# Exploring a nanobody interface with a Ruminococcus cytidine deaminase family protein

The target is a cytidine deaminase family protein from Ruminococcus.

Target sequence: MDKEWEKLYVEACRLQGEKKLSKYMKVGSVAAAILTTNGNIYSGVSLANSCAVGLCAERNAIGTMLTNGETEISRIIAVKDNGRIINPCGVCQECMCQLGAYSKNIKIMMSNHEVRTLSELINEWWGNQSDE

Starting nanobody: QVQLVEYGGGSVQAGGYLRLSCVASGSTDRFILAGWYRQAPGKERELVASINIVGGTEYADSVKGRFTISRDNAKNTVYLQMNSLKPEDTAVYYCAAQFSVEDDTPYWGQGTQVTVSS

A model of the two together, with the target as the first chain:
Amino acid sequence: MDKEWEKLYVEACRLQGEKKLSKYMKVGSVAAAILTTNGNIYSGVSLANSCAVGLCAERNAIGTMLTNGETEISRIIAVKDNGRIINPCGVCQECMCQLGAYSKNIKIMMSNHEVRTLSELINEWWGNQSDE
Amino acid sequence: QVQLVEYGGGSVQAGGYLRLSCVASGSTDRFILAGWYRQAPGKERELVASINIVGGTEYADSVKGRFTISRDNAKNTVYLQMNSLKPEDTAVYYCAAQFSVEDDTPYWGQGTQVTVSS
Repeated sequence: MDKEWEKLYVEACRLQGEKKLSKYMKVGSVAAAILTTNGNIYSGVSLANSCAVGLCAERNAIGTMLTNGETEISRIIAVKDNGRIINPCGVCQECMCQLGAYSKNIKIMMSNHEVRTLSELINEWWGNQSDE
Repeated sequence: QVQLVEYGGGSVQAGGYLRLSCVASGSTDRFILAGWYRQAPGKERELVASINIVGGTEYADSVKGRFTISRDNAKNTVYLQMNSLKPEDTAVYYCAAQFSVEDDTPYWGQGTQVTVSS
């Protein structure tokens, strides 16, 4: 029924595939896809690195979205091997929170195949101050 | 409303081949994930092969190199080509499929018997 989640899932699955680039770096163990509020899709793959240099697939996809001049995520999904959906880590959740006031409404496909909003994952985010 | 129907089961001698098909009706979406499971008498149901929406596949070690899963999106059908069949492959084969990312509850077929005689 929901064609937008299918599109995002297909895009993430298409990009997912672990590749060893060097003894220091694996790419693509996770892939993520974002649907923006304007209806555009951006995606990214993970970098798994030595010395804490790594980049989550979600943050890579966010960087691509931002580079293209868009700042508002409607939906996000991340997958690992065999199309298994994973939850965003705390760093990725924090990154999404910092995008702005709209981030509370971001819809996230969870590993149990239920949709949650970012506000449901982070109830008392440190940036939730009445500073408008 | 979604119904999965398996075809192609039967009896064959060891070393033979069979091709199973699973036809879905009542769904307008593609298979998100489809697979074949089997259950021999007195055994637990086990995954044989699966295929995801982008064509990625997974196989049980016992069937690698002998079985091939494939899909035809236009016919809403998933296939299992079974070559070099062994008596140990004797089981009821079940098709399972998911059609929604937001609901991972699988639909199951009724099963088709595969019997491999030595």

All structures and binding effects described here are computed predictions, and none has been measured.

## Around the target's N-terminus and first helix

Q: What does E102K, a charge reversal in the binder's CDR3, do?

A: It is predicted to diminish binding. E102 lies against the target's like-charged D2, so lysine looks attractive, but the variant cannot be placed reliably and its contacts offer no explanation. The starting design remains the incumbent, the best so far and the basis for the next variant.

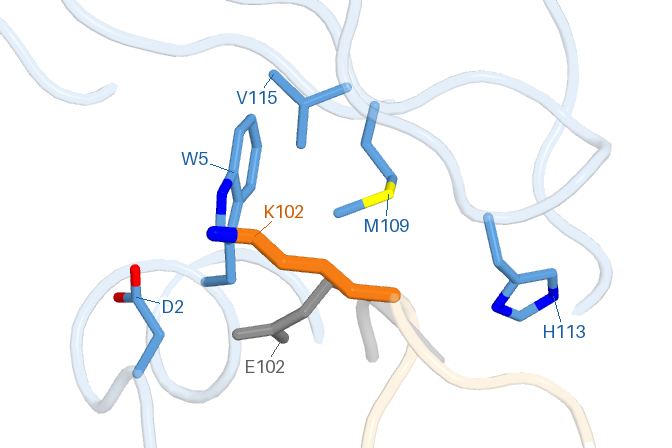
E102K overlaid on the earlier pose near target D2, W5 and M109, with the old side chain gray, the new one orange and target residues blue. These views use one predicted model apiece and draw its polar contacts as dashes; the text counts only contacts that most of the models share.

Q: How does I53F in CDR2 fare?

A: It is a poorer predicted binder and is dropped. I53 rests on E6, Y9 and V10 of the target helix. A phenyl ring may be too bulky there, though the variant has no dependable pose to confirm this.

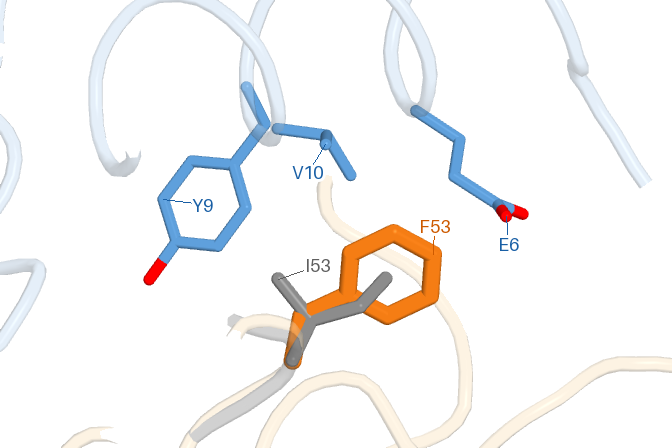
I53F overlaid on the earlier pose beside target E6, Y9 and V10.

Q: What follows from D29S in CDR1?

A: The prediction is essentially unchanged, so D29 stays. Serine keeps the contact with target M1 but gives up both a salt bridge to K3 and an unfavorable approach to E6. The two effects may cancel.

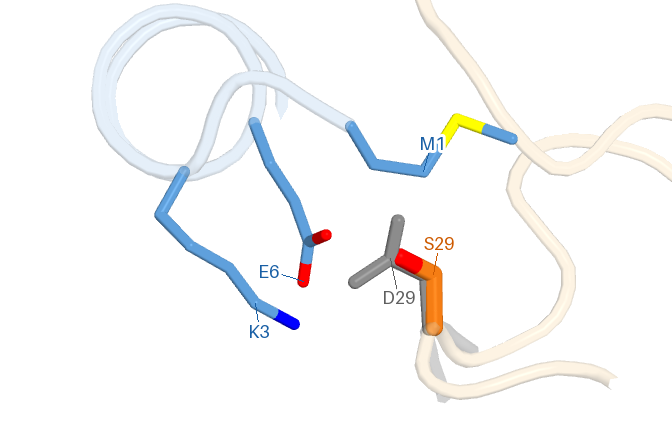
D29S with target M1, K3 and E6.

Q: Back in CDR2, what about I53P?

A: It comes out about level and is not adopted. Proline still meets target Y9 and V10, though no longer E6. Together with I53F, this suggests that the site accepts a compact nonpolar residue more readily than a large ring.

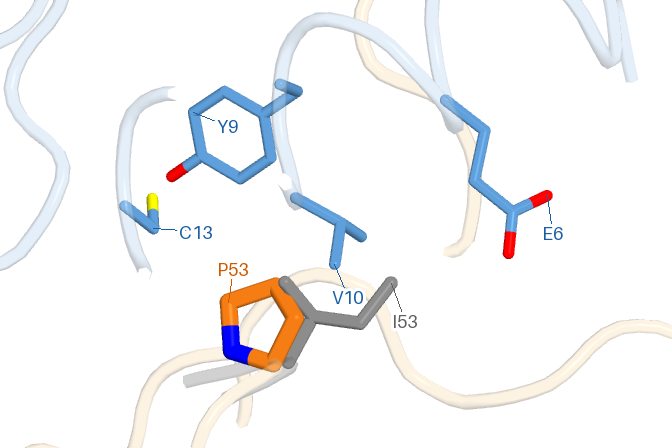
I53P beside target E6, Y9, V10 and C13.

## Around the target's N82 loop

Q: How does R30A/N52R, spanning CDR1 and CDR2, compare with the incumbent?

A: The pair is disfavored by the calculation and discarded. Alanine cannot make R30's salt bridge to target E6, and a long arginine replaces N52, which only grazes target N82 and G83. No trustworthy pose emerges, and either substitution could be responsible.

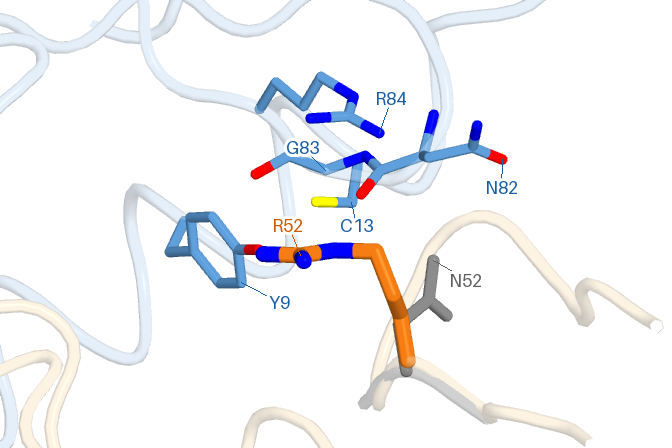
N52R overlaid on the earlier pose near target Y9, N82, G83 and R84.

Q: What is the effect of E58L in CDR2?

A: It is predicted to boost binding greatly, and the variant becomes the incumbent. Glutamate hydrogen-bonds to target N82, whereas leucine lies against both D81 and N82. The binder's S50 and N52 also gain hydrogen bonds to N82. Removing a negative charge near the acidic D81 plausibly lets CDR2 settle more closely around this loop.

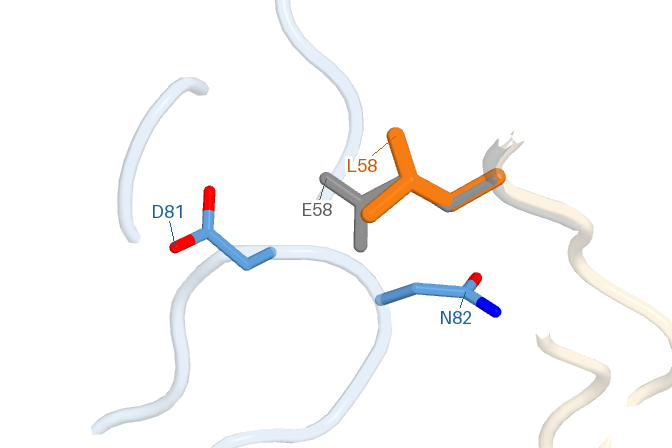
E58L with target D81 and N82, the old binder overlaid on the new pose.

Q: What happens with G56R, also in CDR2?

A: It comes out far behind in the prediction, so G56 stays. Glycine's backbone hydrogen-bonds to target N82, while arginine bonds instead to target C13 and Q16. Despite added packing elsewhere, the binder's S50 and N52 lose bonds to N82. That network appears to be worth more than the new contacts.

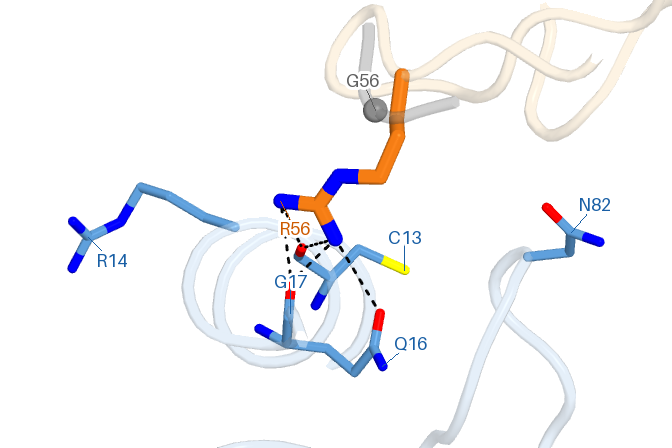
G56R among target C13, R14, Q16 and N82.

Q: Where does L33Y in CDR1 leave the design?

A: The variant is a poorer predicted binder and is set aside. Leucine only brushes target Y9, N82 and G83, and tyrosine likewise brushes Y9 and N82, while the binder's I53 gains contact with target C13. These small shifts do not explain the result.

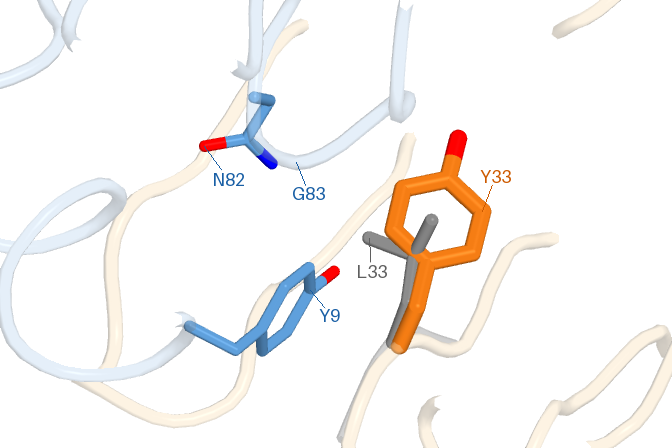
L33Y near target Y9, N82 and G83.

## CDR3 and the edge of CDR2

Q: What does the CDR3 pair Q98I/E102Y do?

A: It is favored by the calculation, and both substitutions join E58L in the incumbent. I98 rests against target H113, which glutamine hardly reaches. Y102 keeps glutamate's contact with target W5 and its hydrogen bond to the D2 backbone, adds M1 and M109, and removes the like-charge pairing with D2. Elsewhere, binder S100 gains a backbone hydrogen bond to H113, and I53 meets target C13. Fuller packing and less repulsion are likely reasons, but neither substitution is tested alone.

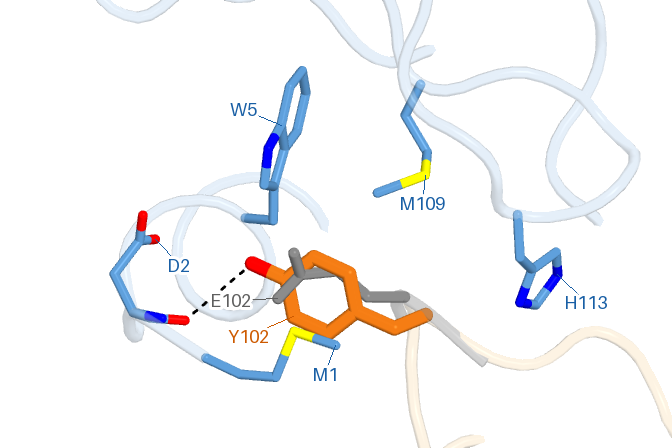
E102Y with target M1, D2, W5, M109 and H113.

Q: How does the design respond to T57S in CDR2?

A: Predicted binding barely moves, and T57 is retained. Threonine's backbone hydrogen-bonds to target N82, while serine only skims that residue, so this particular bond seems dispensable.

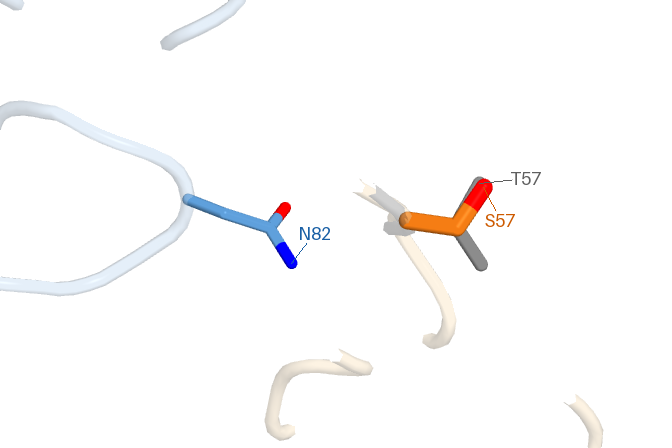
T57S beside target N82.

Q: And G55D, in the same loop?

A: It roughly ties with the incumbent in the calculation and is not kept. Neither residue makes lasting contact with the target, which probably explains why the added charge matters little.

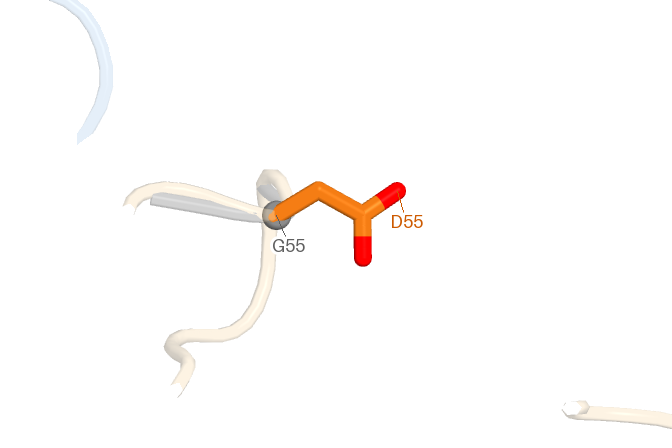
G55D, with no target residue close enough to be drawn.

Q: What comes of P106E in CDR3?

A: This variant is a better predicted binder and takes over as the incumbent. Proline has no stable target contact, but glutamate forms a salt bridge with target R84. The binder's L33 now also leans on R84, and its framework residue Y37 hydrogen-bonds to it, while T57 loses its backbone bond to N82. The charge pair may hold the flexible arginine where other residues can reach it.

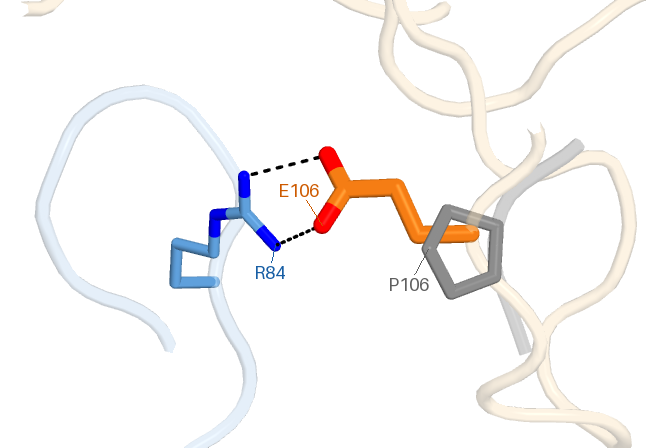
P106E with target R84.

Q: How does S100W in CDR3 turn out?

A: It is predicted to diminish binding sharply, so S100 stays. Serine's backbone hydrogen-bonds to target H113, whereas tryptophan presses against target M1, W5, Y9, I85 and M109. Meanwhile, binder I53, L58 and V101 lose their contacts with target E6, D81 and W5, respectively. The large ring seems to win its contacts by displacing established ones.

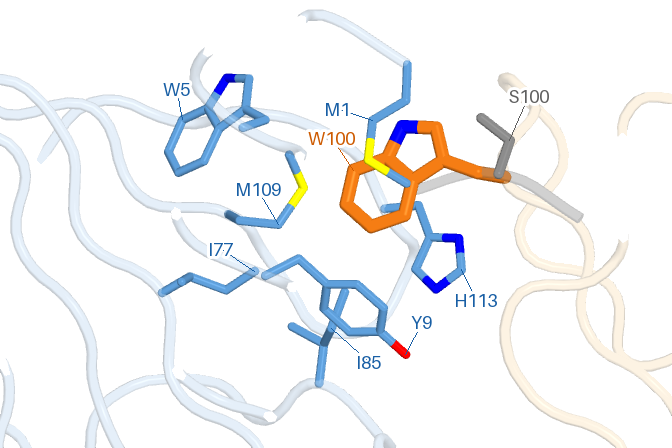
S100W among target M1, W5, Y9, I85, M109 and H113.

Q: What about the neighboring substitution V101I?

A: It is about neutral in the prediction, and the incumbent stands. Both residues sit against target W5, E6 and Y9 and make a backbone hydrogen bond to H113. The extra carbon finds no new partner, and binder I53 loses touch with E6.

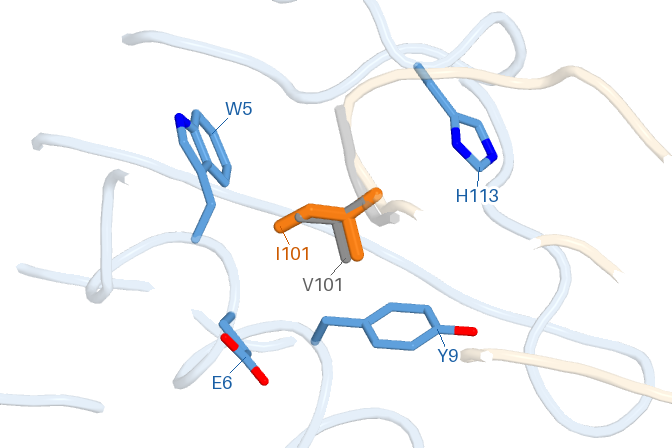
V101I with target W5, E6, Y9 and H113.

Q: How does the CDR3 combination I98E/V101I fare?

A: It comes out behind in the prediction and is not adopted. In the incumbent, I98 only lightly touches target R84 and H113, while E98 forms a salt bridge with R84. I101 keeps valine's contacts, and I53 again loses target E6. Because V101I alone is neutral, I98E is the likely cause. Binder E106 already pairs with R84, so a second carboxylate may add repulsion or cost more in lost hydration than it returns.

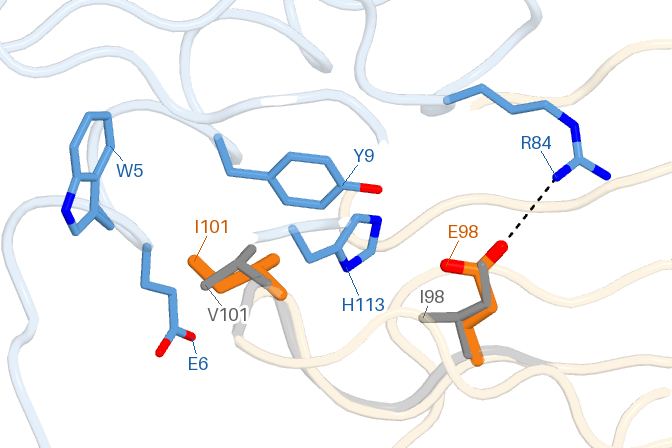
I98E/V101I with target W5, E6, Y9, R84 and H113.

## The whole interface

The best design overall carries E58L/Q98I/E102Y/P106E. It is a far better predicted binder than the starting nanobody, and its interface is modelled with confidence.

Final nanobody: QVQLVEYGGGSVQAGGYLRLSCVASGSTDRFILAGWYRQAPGKERELVASINIVGGTLYADSVKGRFTISRDNAKNTVYLQMNSLKPEDTAVYYCAAIFSVYDDTEYWGQGTQVTVSS

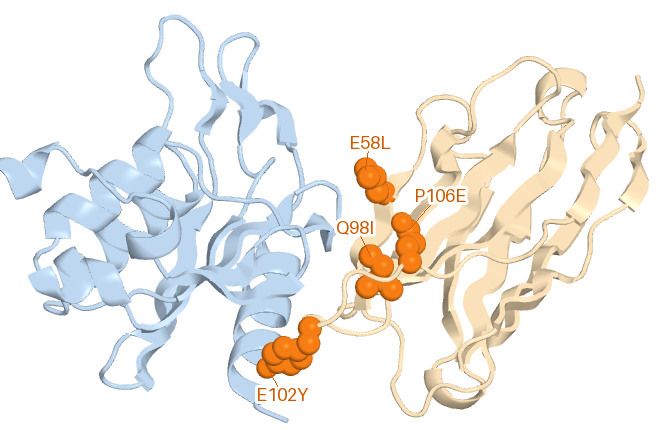
The final complex, with the target pale blue, the binder pale orange and the side chains that differ from the start as orange spheres.

At the target's D81 to R84 stretch, the predictions favor a nonpolar leucine at binder position 58, with S50, N52 and G56 preserved to hydrogen-bond to N82. They also favor one acidic partner for R84, at position 106, supported by L33 and Y37.

Along the target's first helix, they favor modest aliphatic side chains at binder positions 53 and 101, accompanied by I32 and V54. I98 and Y102 are favored as a pair, with the tyrosine covering target M1, W5 and M109, while the backbone of binder residues 100, 101 and 103 holds target H113.

The calculations argue against aromatic bulk at binder positions 33, 53 and 100, arginine at 56, lysine at 102, the R30A/N52R pair and probably glutamate at 98. Extra contacts are not predicted to help when they disrupt the main hydrogen bonds to N82 or loosen packing across the interface.